# Nanobody substitutions at the surface of PilZ

The target is the pilus assembly protein PilZ from Gammaproteobacteria. The site spans mainly strands and loops, with a hydrophobic patch bordered by polar and acidic residues.

Target sequence: MVDNDRRVHSRTALSAKVKVVHEQFGEFVFSTRDISDGGVFIVLNDEPFAPQLGDKVTVQVQGLPVPAPTLDMVVVRQTNDGFGLQFDQNDE

Starting nanobody: QVQLVESGGALVQPGGSLRLSCAASGFYLIFSWVRWYRQAPGKEREWVAGMLWLSGETSYEDSVKGRFTISRDDARNTVYLQMNSLKPEDTAVYYCNVERRRDYWGQGTQVTVSS

A model of the two together, with the target as the first chain:
């Protein structure tokens, strides 16, 4: 057991539906693969969505008992499997 | 301005209960692990409990399991620590913490358990 339980917080596999809006590509609903400190990884399937690193998006978790806030996020990673998003204000 | 603000600390008798709150402003907790730490005088700050806000997954330090419960308010950017069966050894300043690219800490709230 890790007595200082910080490692359970670095990356957690969690599938949630998120609505992602990009100024150029429009609106999509994706599933997350994992959540990490300050960000999420979004699974990309066949959607016509190919943002550049540094592109800004808004993200809203779907399916919660109350409407989730709309989050300002930035594309920081893109792979064949999907893309990573990070909170824009994490650089404060 | 990014801030965490703890509240709810008080003086209580042994066996009593207390509910602490941690409210975040300037950022959202939705993708974060939110943690509670405590620090007694002359001791190092120690981890108490944590919760992944979105999933509700929780973990607890052994000495508080069954007595403390961490929870969240779905409508507010807030996490709670419900402390039951309080003991004198729970006396400490309690801090909430979020780590993203850097650690964010609140100012702390004093809990004193004494007769």
């Amino acid at each position: 057991m890790v007595d200082n339980d910080r490692r359970v917080h670095s990356r957690t596999a969690l599938s949630a539906k998120v609505k992602v809006v990009h100024e150029q590509f429009g609106e999509f609903v994706f599933s997350t693969r994992d959540i990490s400190d300050g960000g999420v990884f979004i699974v990309l399937n066949d959607e016509p969505f190919a943002p550049q690193l540094g592109d800004k998006v808004t993200v809203q978790v779907q399916g919660l008992p109350v409407p989730a806030p709309t989050l300002d996020m930035v594309v920081v990673r893109q792979t064949n499997d999907g893309f990573g998003l990070q909170f824009d204000q994490n650089d404060e | 301005q990014v801030q965490l603000v703890e509240s709810g600390g008080a003086l209580v008798q042994p066996g009593g209960s207390l509910r602490l709150s941690c409210a975040a402003s300037g950022f959202y907790l939705i993708f974060s692990w939110v943690r509670w730490y405590r620090q007694a005088p002359g001791k190092e700050r120690e981890w108490v409990a944590g919760m992944l806000w979105l999933s509700g997954e929780t973990s607890y330090e052994d000495s508080v399991k069954g007595r403390f419960t961490i929870s969240r308010d779905d409508a507010r950017n807030t996490v709670y620590l419900q402390m039951n069966s309080l003991k004198p050894e729970d006396t400490a300043v309690y801090y909430c913490n979020v780590e993203r690219r850097r650690d964010y800490w609140g100012q702390g709230t004093q809990v004193t358990v004494s007769s």

Residues are numbered sequentially along each chain, not by an antibody scheme. All structures and binding outcomes are computed rather than measured. Each step modifies the parent sequence, the best design so far, and substitutions carry forward only where stated.

## 1. Trp33 to Phe

Binder Trp33 in CDR1 touches target Val8 and His9 and hydrogen-bonds to Thr12. With Phe, predicted affinity decreases. No reliable pose emerges, but losing the indole hydrogen-bond donor may matter in this background.

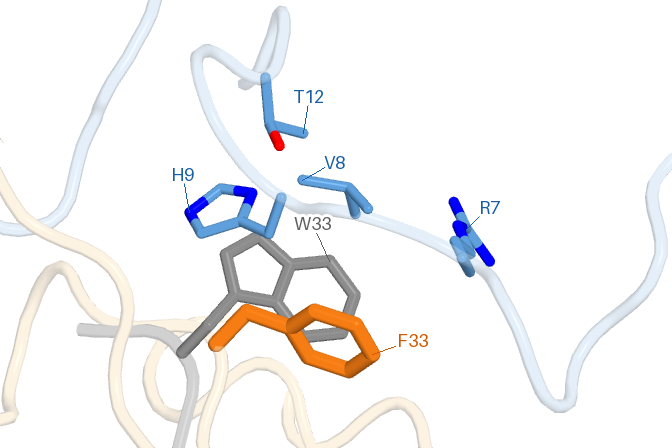
Trp33 to Phe, with the old side chain gray, the new one orange, and target residues including Val8, His9 and Thr12 blue. Dashes in these pictures mark polar contacts in a single prediction; the description keeps to bonds found in a majority of the models.

## 2. Leu52 to Tyr, Leu54 to Lys

In CDR2, Leu52 contacts target Thr12, and Leu54 meets target Leu14, Val61 and Leu64. The variant is expected to be a much weaker binder. Its placement is uncertain; burying lysine's charge among hydrophobic residues could be costly, though Tyr52 may also contribute.

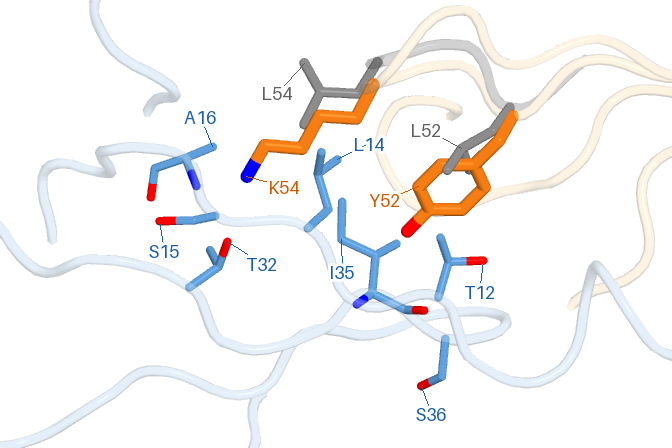
Leu52 to Tyr and Leu54 to Lys, overlaid on the earlier pose near target Thr12, Leu14 and Ile35.

## 3. Phe27 to Asp, Tyr28 to Ala

In CDR1, Phe27 grazes target Gln89, while Tyr28 rests against target Pro69 and Leu71. The pair is predicted to be neutral. Ala28 retains only the Pro69 contact, and the binder shifts to gain contacts with target Val8, Asp37 and Val59, which may compensate.

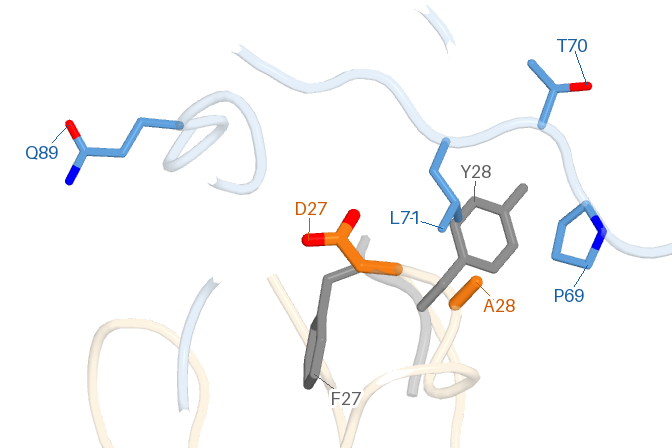
Phe27 to Asp and Tyr28 to Ala beside target Pro69, Leu71 and Gln89.

## 4. Leu52 to Phe, Glu99 to Phe

Binder Leu52 touches target Thr12, and Glu99 in CDR3 lies near the like-charged target Asp37. Predicted affinity falls. Without a dependable pose the cause is unclear, but added aromatic bulk may outweigh any relief of repulsion.

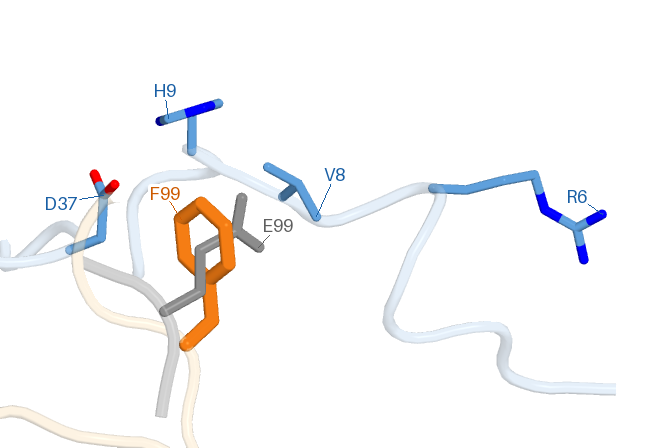
Glu99 to Phe near target Val8, His9 and Asp37.

## 5. Phe31 to Leu, Glu99 to Arg

Phe31 in CDR1 sits among target Ile35, Val40, Val61, Leu71, Met73 and Phe87; binder Glu99 faces target Asp37. Predicted affinity increases, and the variant becomes the parent sequence.

In a shifted pose, Leu31 keeps target Ile35, Val61, Leu71 and Phe87. Binder Arg99 lies against target Asp37, binder Arg35 gains a salt bridge to that aspartate, and binder Arg101 reaches target Gln86. Better charge complementarity is a plausible cause, although neither substitution is tested alone.

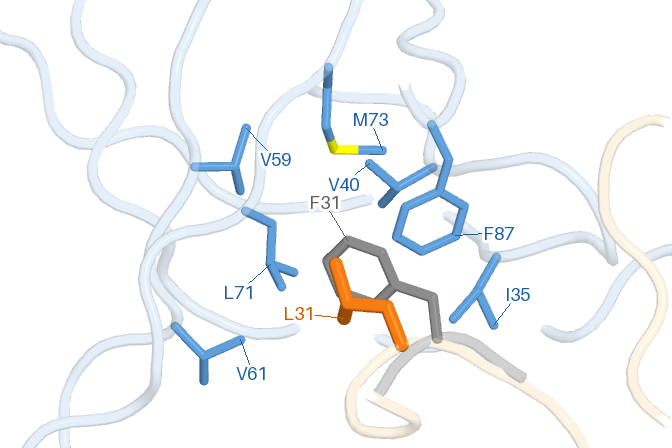
Phe31 to Leu among target Ile35, Val61, Leu71 and Phe87.

## 6. Tyr28 to His

Binder Tyr28 leans on target Pro69 and Leu71. Predicted affinity is essentially unchanged. His28 keeps both contacts, suggesting that a smaller ring suffices. Elsewhere, a hydrogen bond from binder Tyr104 to target Gln89 disappears.

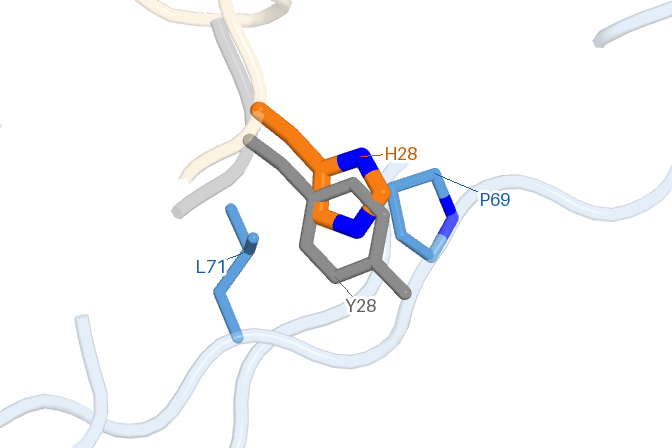
Tyr28 to His against target Pro69 and Leu71.

## 7. Arg101 to Leu

Arg101 in CDR3 touches target Gln86 and Gln89, hydrogen-bonding to the former. The substitution is predicted to be neutral. Leu101 still touches Gln86, so the charge and hydrogen bond appear dispensable. Binder Tyr104 again loses its hydrogen bond.

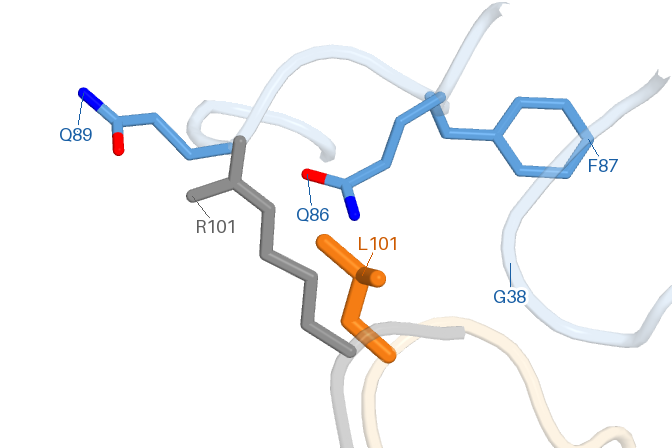
Arg101 to Leu near target Gln86, Phe87 and Gln89.

## 8. Arg35 to Thr, Tyr104 to Leu

Arg35 in CDR1 forms the salt bridge with target Asp37, and Tyr104 in CDR3 hydrogen-bonds to target Gln89. Predicted affinity falls sharply. Neither replacement holds a target contact, and other contacts rearrange. The lost salt bridge is the likelier cause, since neutral variants also lose the Tyr104 bond.

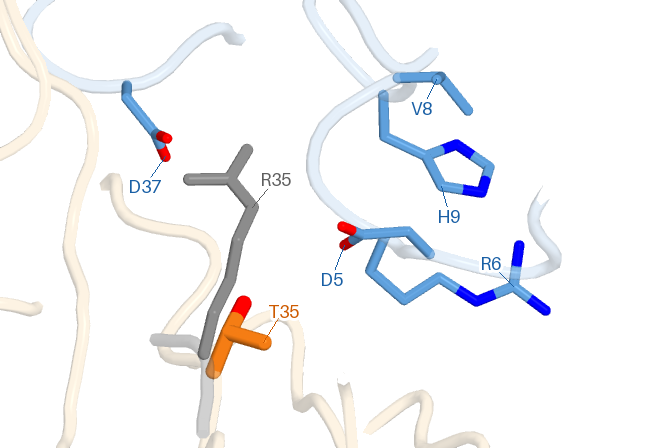
Arg35 to Thr near target Val8, His9 and Asp37.

## 9. Leu52 to Phe, Arg100 to Tyr

Binder Leu52 now contacts target Thr12 and Ile35, while Arg100 in CDR3 lies against target Phe87. The pair is predicted to be deleterious.

These contacts persist, and Tyr100 adds a hydrogen bond to the backbone of target Asp88. However, binder Leu31 loses packing against target Val61, as does binder Trp33 against target Thr12. The new rings may disturb the fit of their neighbours.

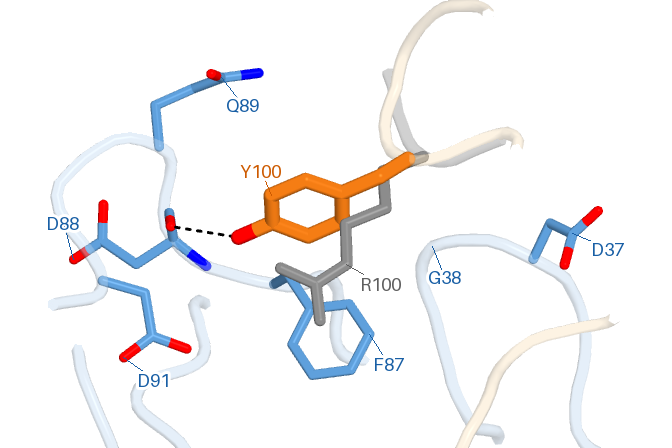
Arg100 to Tyr beside target Phe87, Asp88 and Asp91.

## 10. Tyr28 to Ile, Leu54 to Trp

Binder Tyr28 covers target Pro69 and Leu71, and binder Leu54 touches target Leu14 and Val61. A much weaker binder is expected. The complex cannot be modelled reliably, but position 28 tolerates other changes, so crowding by Trp54 seems the likelier explanation.

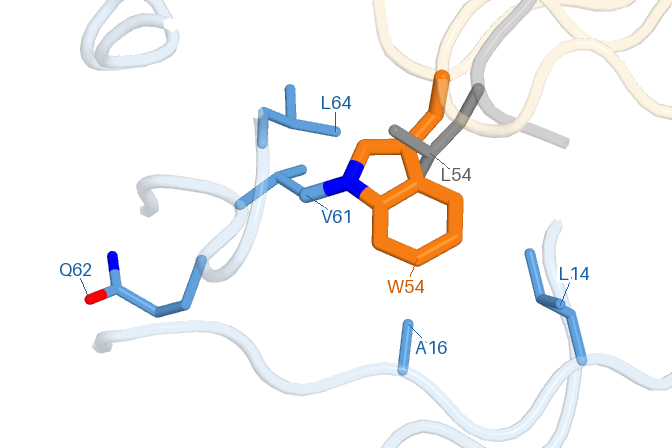
Leu54 to Trp near target Leu14, Val61 and Leu64.

## 11. Arg101 to Ile

Binder Arg101 hydrogen-bonds to target Gln86 and also touches Gln89. Predicted affinity stays about level. Ile101 contacts both glutamines, while binder Tyr104 loses its hydrogen bond. As with leucine, nonpolar contact seems sufficient here.

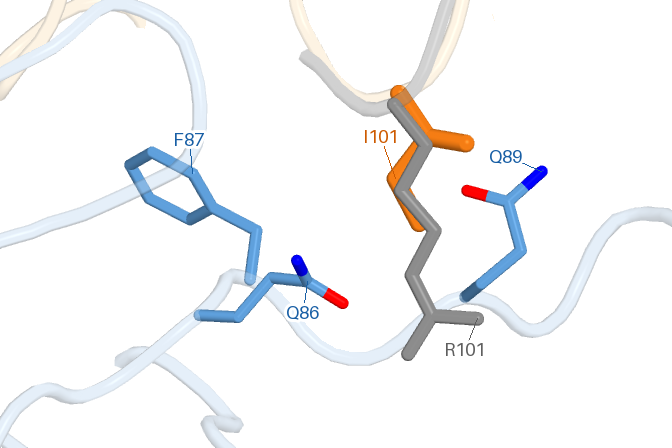
Arg101 to Ile beside target Gln86, Phe87 and Gln89.

## 12. Leu31 to Gly, Arg101 to Lys

Binder Leu31 nestles among target Ile35, Val61, Leu71 and Phe87, while binder Arg101 meets target Gln86 and Gln89. Predicted affinity decreases greatly. No trustworthy pose results. Given the tolerance at position 101, glycine probably does the damage by leaving the hydrophobic patch unfilled and loosening CDR1.

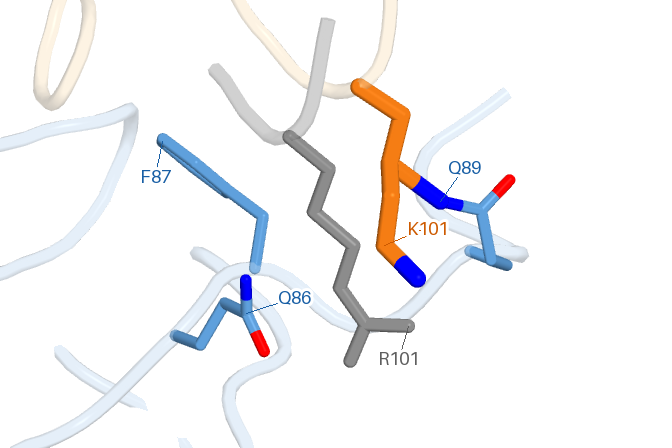
Arg101 to Lys near target Gln86, Phe87 and Gln89.

## 13. Ile30 to Phe, Arg102 to Lys

Ile30 in CDR1 contacts target Val61, Pro69 and Leu71; Arg102 in CDR3 has no consistent partner. The variant is expected to be a weaker binder.

Phe30 exchanges target Leu71 for Leu64 and Ala68, and Lys102 only brushes target Glu92. Binder Leu31 loses target Val61, suggesting that the larger ring disrupts adjacent packing.

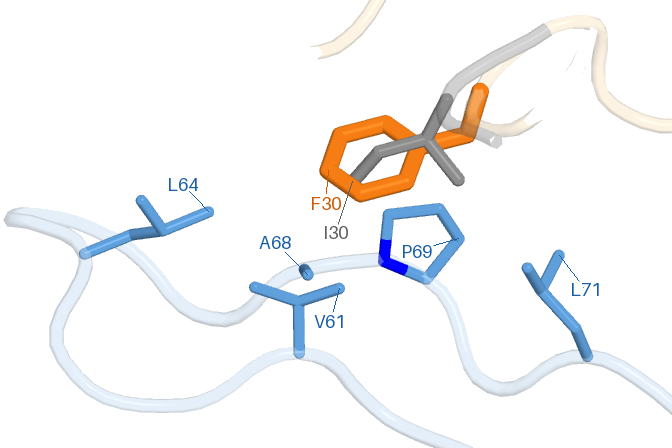
Ile30 to Phe among target Val61, Leu64, Ala68, Pro69 and Leu71.

## 14. Tyr104 to Arg

Binder Tyr104 hydrogen-bonds to target Gln89. The substitution is predicted to be beneficial and joins the parent sequence.

Arg104 rests against target Glu92 and hydrogen-bonds to its backbone. Binder Leu31 gains target Val40, while binder Trp33 loses packing against target His9 and Thr12. A positive side chain probably suits the target's acidic C-terminus.

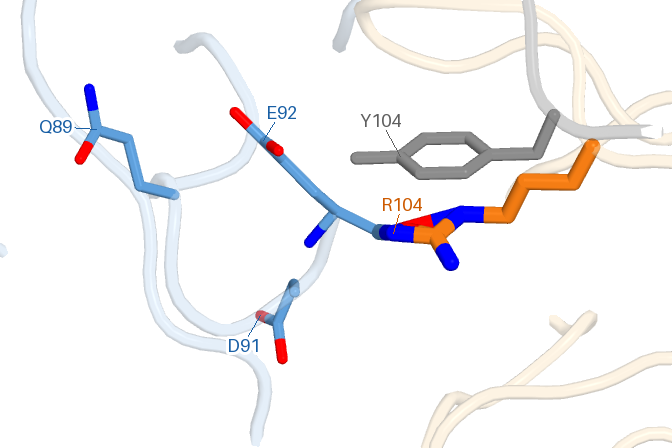
Tyr104 to Arg near target Gln89, Asp91 and Glu92.

## 15. Trp33 to Phe, Gly50 to Thr

Binder Trp33 now has only its hydrogen bond to target Thr12, and Gly50 in CDR2 makes no lasting contact. Predicted affinity rises, and both substitutions carry forward.

Phe33 fits against target Thr12, Ile35, Ser36 and Asp37, while binder Leu52 leaves Thr12. Thr50 has no regular target partner. The contrast with step 1 may reflect the intervening substitutions, an indirect effect of Thr50, or both.

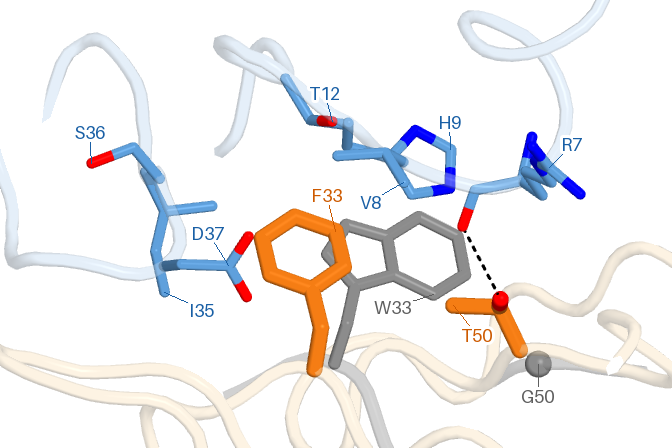
Trp33 to Phe and Gly50 to Thr with target Thr12, Ile35, Ser36 and Asp37.

## 16. Tyr28 to His, Ser32 to Asn

In CDR1, Tyr28 contacts target Pro69 and Leu71, and Ser32 skims target Phe87. The pair is predicted to be neutral. His28 preserves both contacts, and Asn32 meets Phe87 more fully, apparently to little effect.

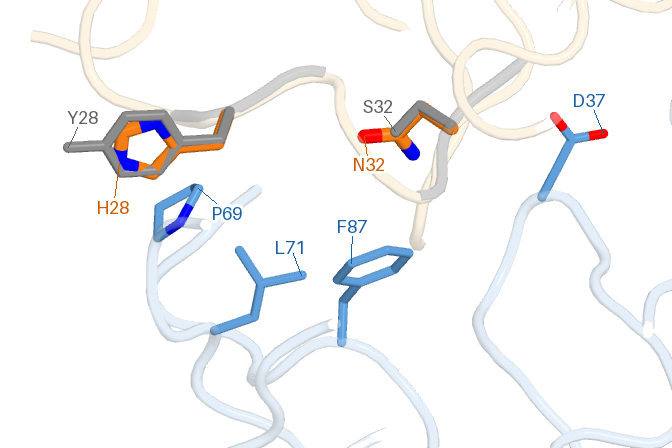
Tyr28 to His and Ser32 to Asn near target Pro69, Leu71 and Phe87.

## 17. Tyr28 to His, Thr58 to Ser

Binder Tyr28 lies against target Pro69 and Leu71, while Thr58 in CDR2 lacks a stable contact. Predicted affinity hardly moves. Both replacements reproduce this pattern, which probably explains the tolerance.

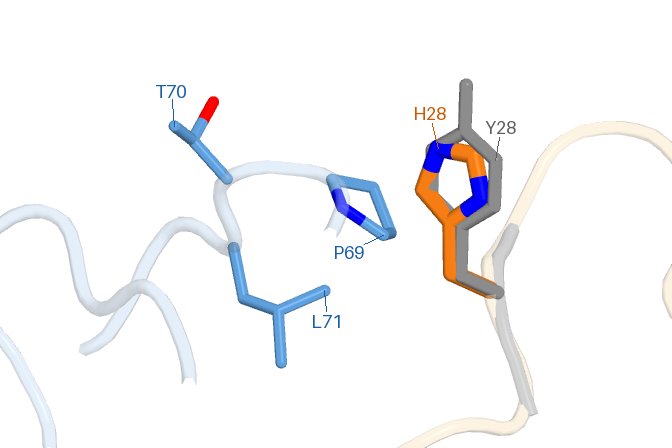
Tyr28 to His beside target Pro69, Thr70 and Leu71.

## Final design and interface preferences

The best design comes from step 15 and carries Phe31 to Leu, Trp33 to Phe, Gly50 to Thr, Glu99 to Arg and Tyr104 to Arg. Its interface is confidently modelled, and it is expected to be a much stronger binder than the starting nanobody.

Final sequence: QVQLVESGGALVQPGGSLRLSCAASGFYLILSFVRWYRQAPGKEREWVATMLWLSGETSYEDSVKGRFTISRDDARNTVYLQMNSLKPEDTAVYYCNVRRRRDRWGQGTQVTVSS

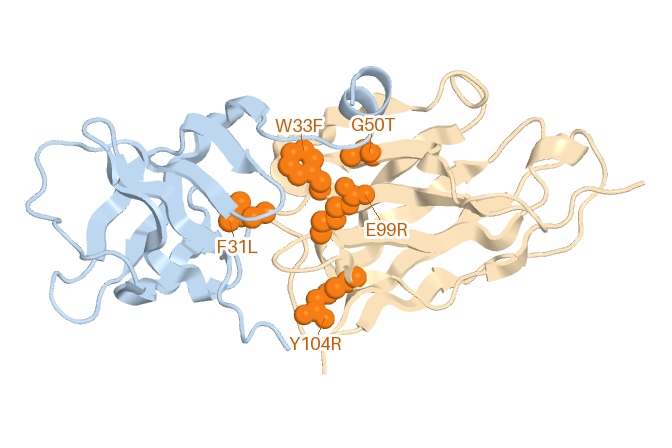
The final complex, with the target pale blue, the binder pale orange and side chains that differ from the start as orange spheres.

The predictions favor medium-sized aliphatic side chains at binder positions 30, 31, 52 and 54, covering the hydrophobic surface around target Ile35, Val61, Leu71 and Phe87. Binder Phe33 extends this packing, but is favored only in the later background, together with Thr50.

They also favor positive charge toward the acidic loops: binder Arg35 and Arg99 at target Asp37, and binder Arg100 in a salt bridge with target Asp91. Binder Arg104 is favored too, although its contact with target Glu92 is not evident in the final model. Binder positions 28 and 101 accept several side chains.

Changes to avoid, inferred from paired substitutions, are aromatic bulk at binder positions 30, 52 and 54, lysine at 54, glycine at 31, and removal of the Arg35 salt bridge.